Client: The target is a type II toxin-antitoxin system VapC family toxin from Mesorhizobium, possibly just one domain of it. The site combines an acidic helix with loops rich in greasy side chains. How does a 93-residue minibinder cover the grease without burying those charges unpaired?

Consultant: That depends on where each side chain lands. No affinity measurements underlie these answers; structures and outcomes alike are predictions.

Client: Here is the target: MRDLPSDIDADVVIEVSRLIDDAEVLLPLPVHELVKRIRTTMQARLSDHAIEELVVEMASTRGLPMVFDNV

Here is the starting binder: SKLLEGFSPEEKAEIIFSYARKLIELYPDDDEILVKIFSLMGAAEEYEKDPSAMSDEIIEILEELKDLMEKKGASPYRIKIVESLLNFVKAVQ

Each trial makes replacements in the parent, meaning the best binder so far. To begin, do serine 1 to valine, lysine 22 to glutamate, glutamate 25 to arginine and isoleucine 81 to leucine damage the interface?

Consultant: Yes, predicted binding suffers badly, and no reliable complex emerges. The parent's Lys22 forms a salt bridge with target Glu52 and, like its Ile81, rests against target Phe68. Glutamate would put like charges together, a plausible cause, though the replacements cannot be judged separately.

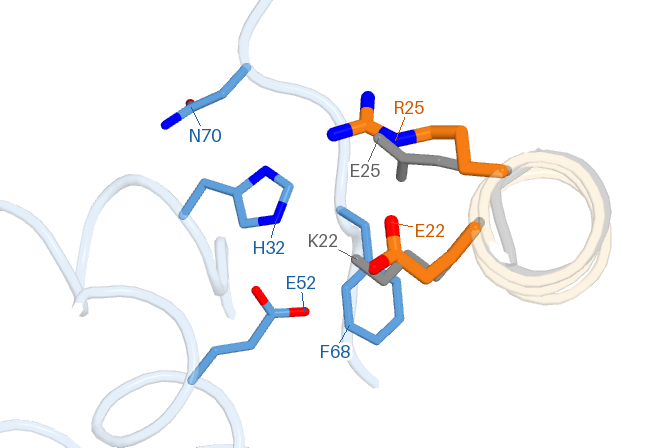
Lysine 22 to glutamate and glutamate 25 to arginine near target Glu52, Phe68 and Asn70, with old side chains gray, new ones orange and target residues blue. The close-ups each come from a single predicted structure, whose polar contacts are dashed; the text counts only contacts that most of the models share.

Client: Before I order proline 76 to arginine with tyrosine 77 to phenylalanine, do they hurt binding?

Consultant: No, they are predicted to help, and this becomes the parent. Where proline had no lasting contact, Arg76 pairs with target Glu57, while binder Lys80 leaves that glutamate. Phe77 gives up tyrosine's hydrogen bond to target Glu52 but still covers Glu52, Glu53 and Val56, and adds His49. Either the charge pair or the broader packing could be responsible.

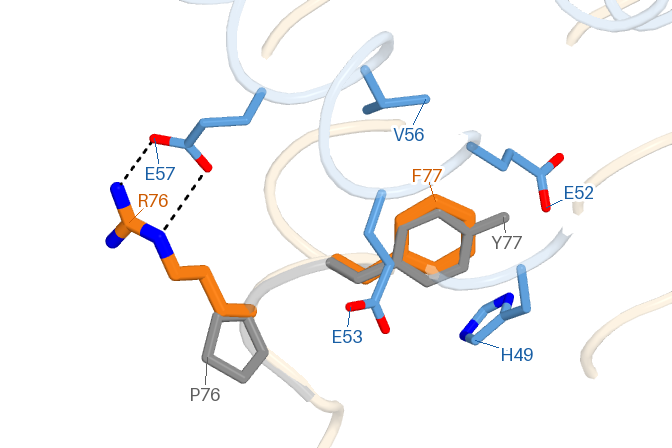
Proline 76 to arginine and tyrosine 77 to phenylalanine beside target His49, Glu52, Glu53, Val56 and Glu57.

Client: Should phenylalanine 77 to arginine with lysine 80 to tyrosine keep, gain or lose binding?

Consultant: Expect a large loss, with no dependable pose. Arginine might seem suited to an acidic helix, but it removes the flat ring covering that surface. Tyrosine may also be too bulky where Lys80 meets target Ser60.

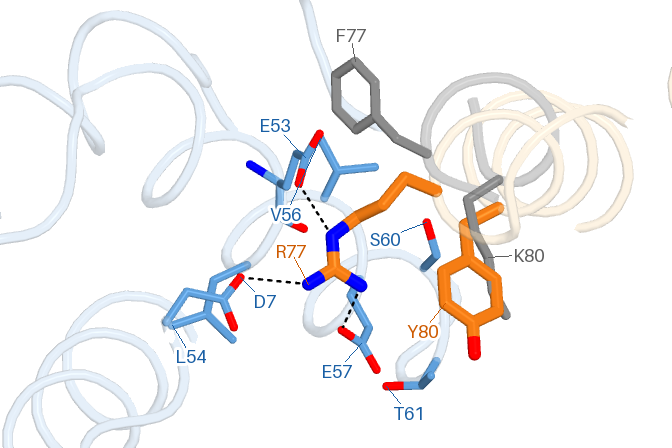
Phenylalanine 77 to arginine and lysine 80 to tyrosine near target Glu53, Val56, Glu57 and Ser60.

Client: Is the binder improved by phenylalanine 7 to tryptophan, lysine 22 to arginine, isoleucine 81 to alanine and serine 84 to aspartate?

Consultant: It appears not; predicted binding is far worse, and the placement is uncertain. Tryptophan may crowd Phe7's spot against target Leu27, Pro28 and Pro65. Alanine would withdraw packing from target Phe68, and aspartate brings charge near target Leu64 and Met66. Arg22 keeps the positive charge, but its own effect is unknown.

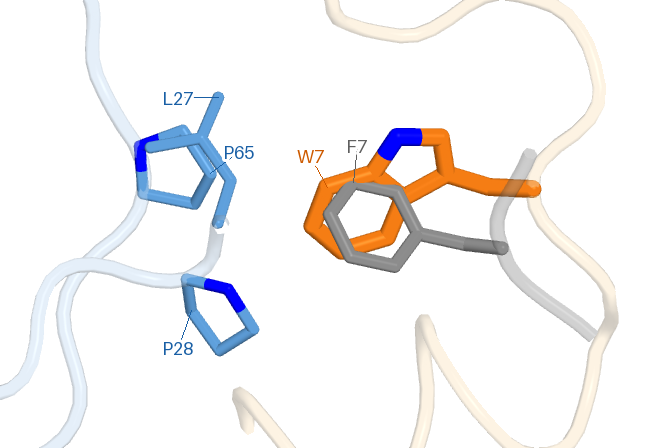
Phenylalanine 7 to tryptophan beside target Leu27, Pro28 and Pro65.

Client: Characterise glycine 6 to methionine with phenylalanine 38 to asparagine.

Consultant: Favourable: modelled binding improves, and both carry forward. Met6 reaches target Leu27, giving it a flexible, greasy partner where glycine offered nothing, although binder Leu3 and Leu4 lose their contacts with target Leu27 and Pro65. Position 38 stays off the interface. Methionine is the more visible explanation, but it is not tested alone.

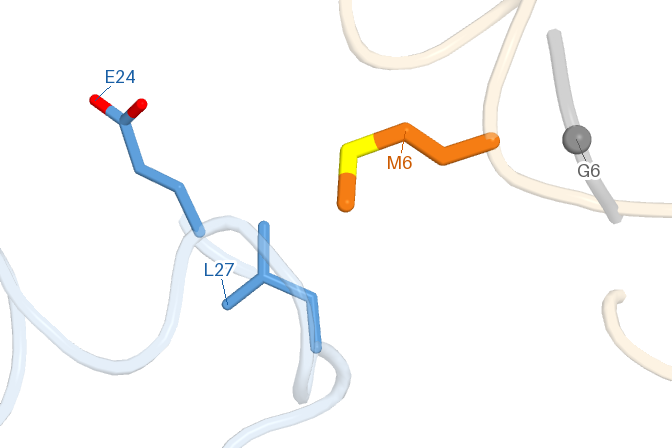
Glycine 6 to methionine near target Glu24 and Leu27.

Client: Can you tell me whether isoleucine 24 to alanine, valine 35 to proline, serine 52 to lysine and leucine 85 to valine damage the interface?

Consultant: No, they likely benefit predicted binding, and this is the new parent. None of these positions holds the target before or after, so contacts do not explain the gain. An effect on the binder's own fold is possible.

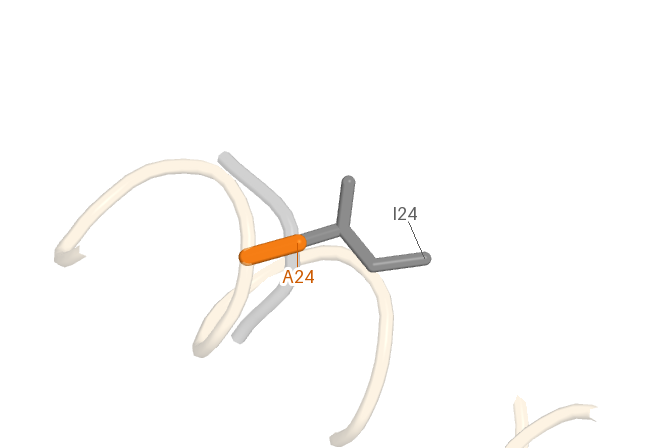
Isoleucine 24 to alanine, with no target residue near enough to show.

Client: Would ordering lysine 36 to tyrosine, phenylalanine 77 to methionine, lysine 80 to alanine and glutamine 93 to serine cost me binding?

Consultant: No, the prediction is essentially neutral, so the parent stays. Met77 loses target His49 but retains Glu52, Glu53 and Val56. Lys80 only grazes the target, whereas Ala80 sits against Glu57 and its backbone hydrogen-bonds to Ser60. Closer packing there may offset the missing ring. Positions 36 and 93 make no lasting contact.

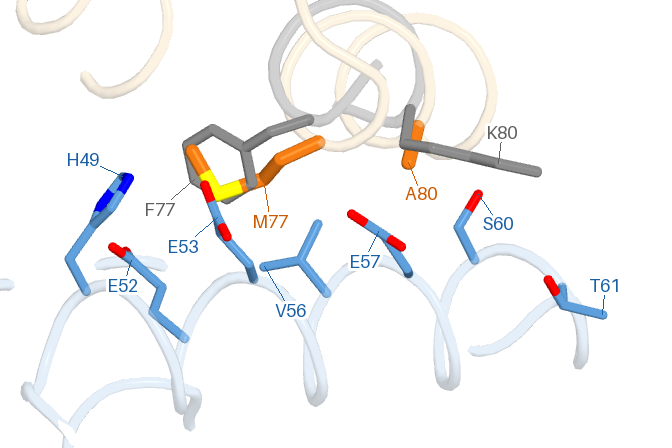
Phenylalanine 77 to methionine and lysine 80 to alanine along target His49, Val56, Glu57 and Ser60.

Client: Do you expect a gain or a loss from isoleucine 33 to valine with isoleucine 58 to methionine?

Consultant: Neither; predicted binding holds, and the parent is unchanged. Both replacements stay hydrophobic and off the interface. A backbone hydrogen bond appears between binder Lys80 and target Ser60, without evident benefit.

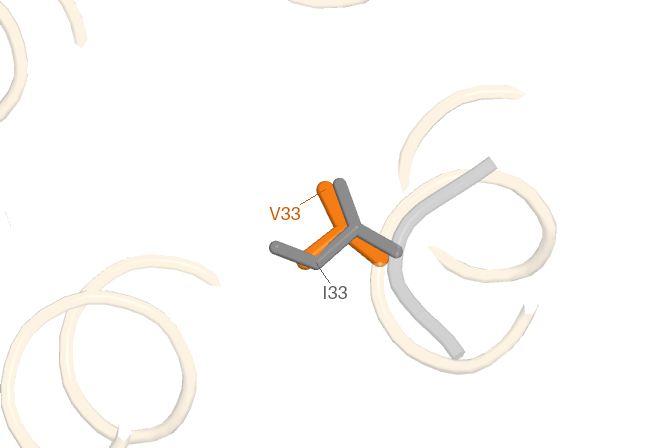
Isoleucine 33 to valine, with no target residue within drawing range.

Client: Does arginine 21 to glycine with glutamate 25 to aspartate improve the binder?

Consultant: Apparently not; the prediction hardly moves, and neither is kept. Arg21's salt bridge to target Asp69 disappears, while Asp25 turns a glancing contact with target Asn70 into a hydrogen bond. These may cancel, or both may matter little.

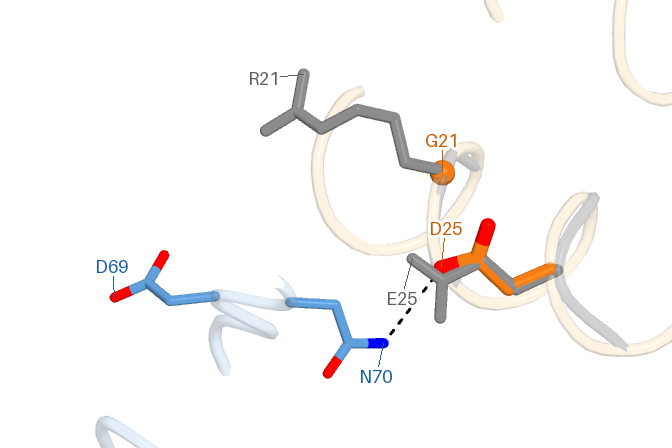
Arginine 21 to glycine and glutamate 25 to aspartate beside target Asp69 and Asn70.

Client: How would you describe leucine 3 to lysine, glutamate 25 to isoleucine, arginine 76 to glutamine and serine 84 to alanine?

Consultant: Strongly unfavourable for predicted binding. Lys3 abandons leucine's contact with target Pro65, although binder Leu4 moves in, and binder Met6 leaves target Leu27. Uncharged Gln76 loses the bridge to target Glu57. Positions 25 and 84 remain marginal, so the lost packing and charge pair are the likelier causes.

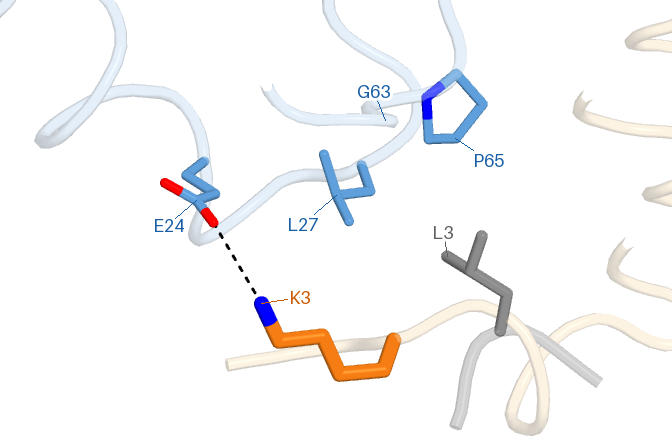
Leucine 3 to lysine near target Leu27, Gly63 and Pro65.

Client: Is the interface damaged by leucine 3 to valine with lysine 22 to tyrosine?

Consultant: Yes, predicted binding suffers. The shorter Val3 misses target Pro65. Tyr22 still touches target Phe68, but offers Glu52 a hydrogen bond instead of a salt bridge. Binder Phe77 also loses target His49 and Glu52, and binder Ile81 loses Phe68, suggesting that the new ring disturbs its neighbours.

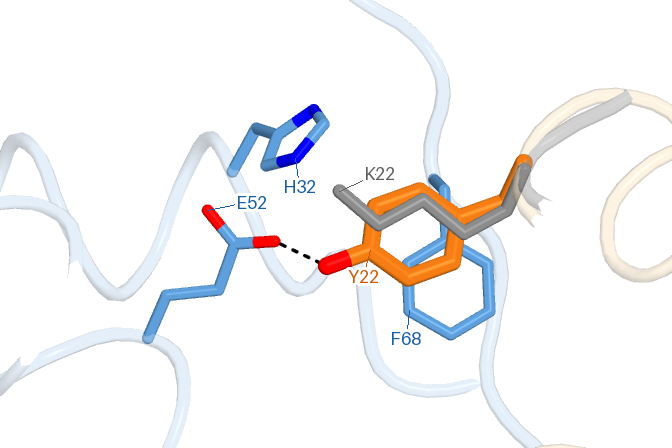
Lysine 22 to tyrosine near target His32, Glu52 and Phe68.

Client: Before tyrosine 19 to valine with glutamate 25 to alanine goes on the order sheet, does it hurt?

Consultant: Yes, modelled binding falls sharply, and the binder sits differently. Tyr19 hydrogen-bonds to the backbone of target Met66 and lies against Met66 and Phe68; valine does neither. Since Glu25 merely brushes target Asn70, I suspect the tyrosine's loss.

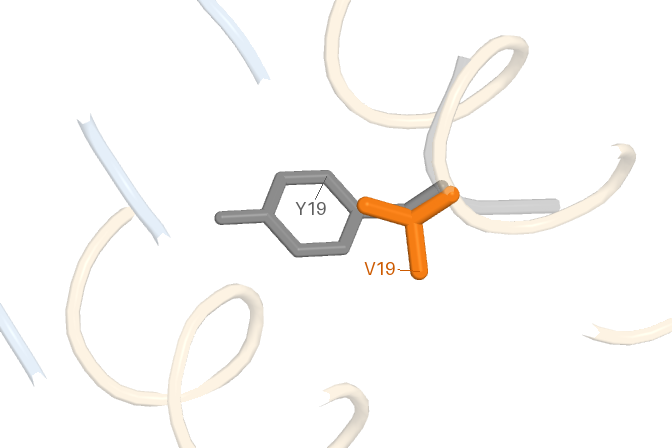
Tyrosine 19 to valine, with the parent overlaid on the variant's pose and no target residue close enough to show.

Client: What is expected of glutamate 11 to glutamine, alanine 13 to valine, glutamate 45 to serine and lysine 80 to alanine?

Consultant: Predicted binding stays about level, so the parent remains. Only position 80 meets the target, where alanine again contacts Glu57 and makes the backbone hydrogen bond to Ser60. Lysine's long, charged side chain seems dispensable here.

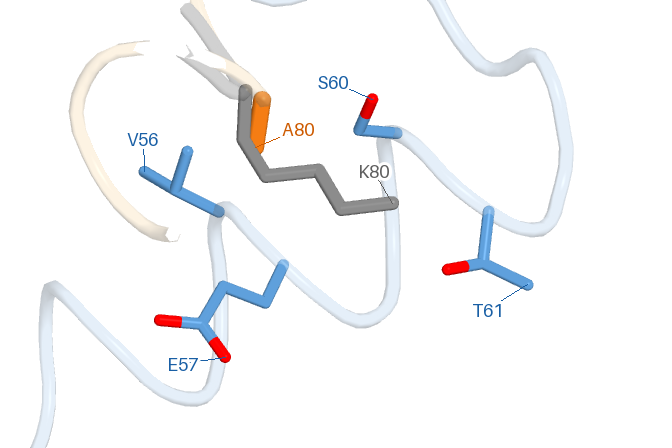
Lysine 80 to alanine beside target Val56, Glu57, Ser60 and Thr61.

Client: Is tyrosine 19 to glutamine with lysine 22 to proline an improvement?

Consultant: It appears not; predicted binding is much worse, with no trustworthy arrangement. Glutamine can hydrogen-bond but lacks a ring to lay against target Met66 and Phe68. Proline removes the charge facing target Glu52 and may distort the binder's second helix.

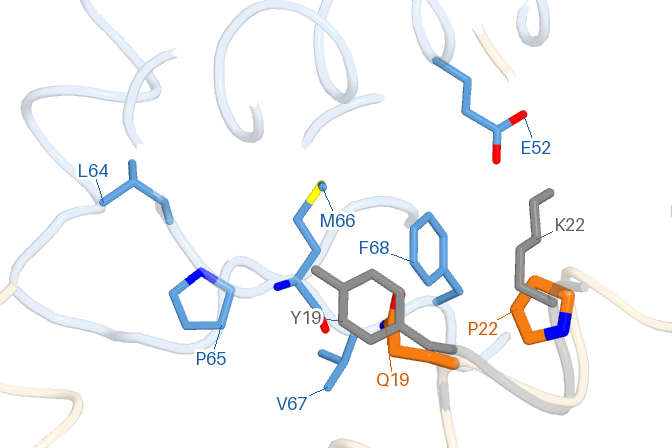
Tyrosine 19 to glutamine and lysine 22 to proline, overlaid on the parent's pose near target Glu52, Met66 and Phe68.

Client: Characterise tyrosine 19 to glutamine paired instead with phenylalanine 77 to alanine.

Consultant: Very unfavourable in the prediction, again without a credible complex. This removes one ring from the target's Met66 loop and another from its acidic helix. Every variant lacking Tyr19 so far fares badly, though each carries another replacement.

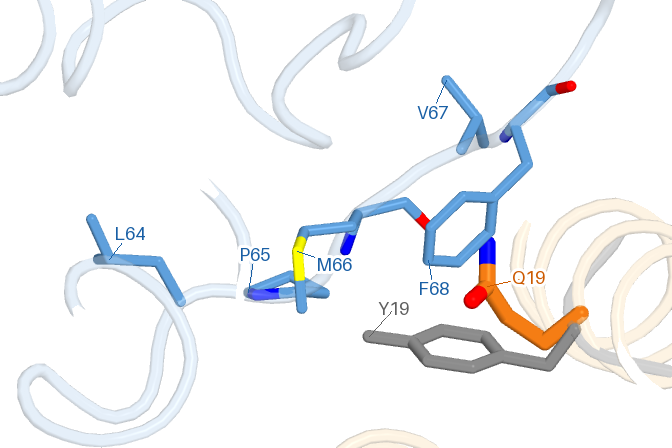
Tyrosine 19 to glutamine, overlaid on the parent's pose beside target Leu64 through Phe68.

Client: Would isoleucine 15 to threonine with phenylalanine 77 to methionine harm the interface?

Consultant: Yes, binding is predicted to weaken. Smaller, more polar Thr15 only skims target Pro28, where isoleucine sits firmly, and binder Met6 and Phe7 lose target Leu27 and Pro65 respectively. Met77 keeps the ring's partners and is tolerated in an earlier combination, which points toward threonine.

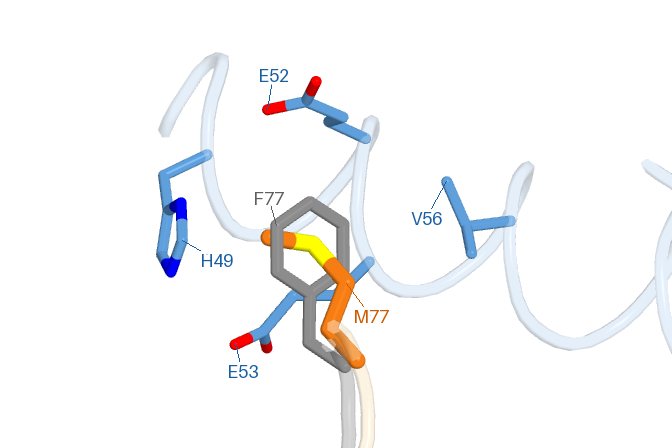
Phenylalanine 77 to methionine against target His49, Glu52, Glu53 and Val56.

Client: If I order methionine 6 to arginine with isoleucine 15 to phenylalanine, does binding suffer?

Consultant: Yes, the prediction worsens. Arg6 gives up target Leu27 and just brushes Val25. Phe15 still meets target Pro28, but binder Phe7 loses both Pro28 and Pro65. Added charge or bulk may upset this closely fitted hydrophobic cluster.

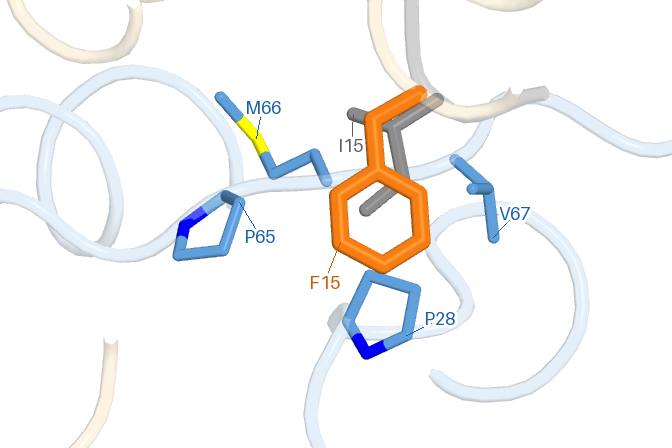
Isoleucine 15 to phenylalanine near target Pro28, Pro65, Met66 and Val67.

Client: Would the binder's proline 28 to glutamate with isoleucine 37 to valine keep, gain or lose binding?

Consultant: Likely keep it, by the prediction, and the parent stands. Neither position engages the target. Binder Arg21 loses its bridge to target Asp69, again suggesting that this pair is optional.

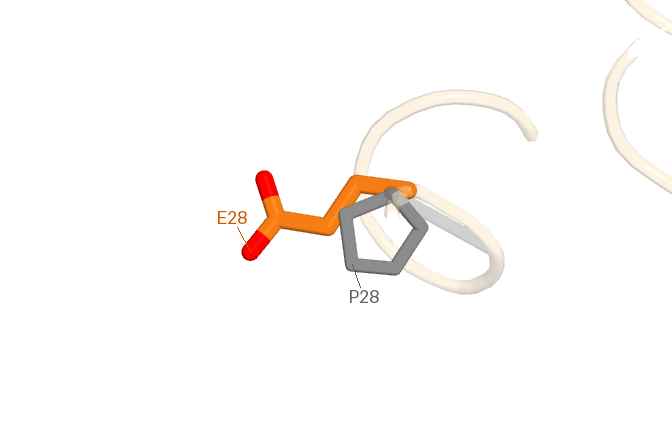
The binder's proline 28 to glutamate, with no target residue near enough to draw.

Client: Is the binder better with arginine 76 to leucine and phenylalanine 88 to glutamate?

Consultant: It appears not; predicted binding drops steeply, and no convincing pose remains. Leucine cannot pair with target Glu57, and glutamate puts a charge where Phe88 covers the nonpolar ring of target Pro65. Either could be costly.

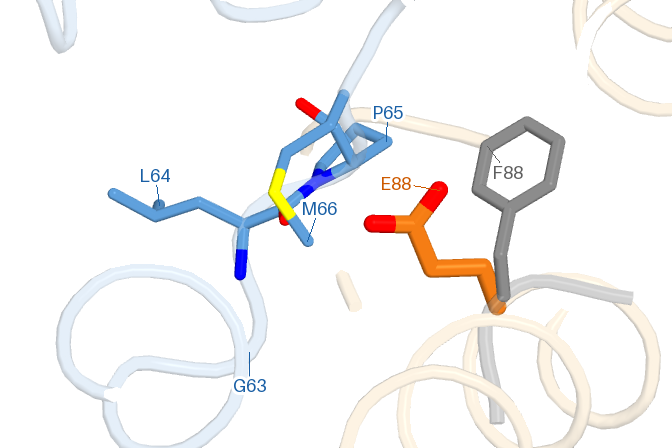
Phenylalanine 88 to glutamate, overlaid on the parent's pose near target Gly63, Leu64, Pro65 and Met66.

Client: Which design comes out best overall?

Consultant: The parent from trial 6, with a confidently modelled interface and far better predicted binding than the start. It carries Met6, Ala24, Pro35, Asn38, Lys52, Arg76, Phe77 and Val85.

Its sequence is: SKLLEMFSPEEKAEIIFSYARKLAELYPDDDEILPKINSLMGAAEEYEKDPKAMSDEIIEILEELKDLMEKKGASRFRIKIVESVLNFVKAVQ

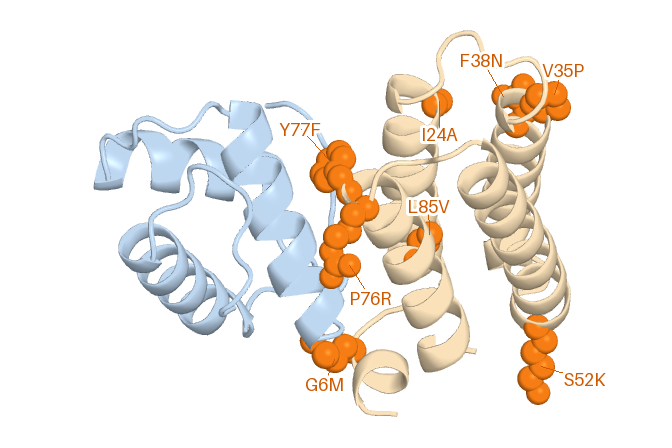
The final complex, with the target pale blue, the binder pale orange and side chains that differ from the start as orange spheres.

Client: What does this target want from a binder?

Consultant: The predictions favour well-fitted hydrophobic side chains at binder Leu3, Met6, Phe7, Ile15 and Phe88, covering target Leu27, Pro28 and Pro65. Along the target's Met66 to Phe68 stretch, they favour Tyr19 for its ring and hydroxyl, alongside Ser18's hydrogen bond to the backbone and Ile81's packing. On the acidic helix, they favour positive Lys22 and Arg76 facing target Glu52 and Glu57, with phenylalanine, or perhaps methionine, at binder position 77.

Binder Arg21 and Lys80 look more negotiable. Avoid charge or extra bulk in the hydrophobic cluster, removing Tyr19, alanine or arginine at 77, and giving up the positive charge at 22 or 76. Because the replacements come in groups, each of these preferences is an inference.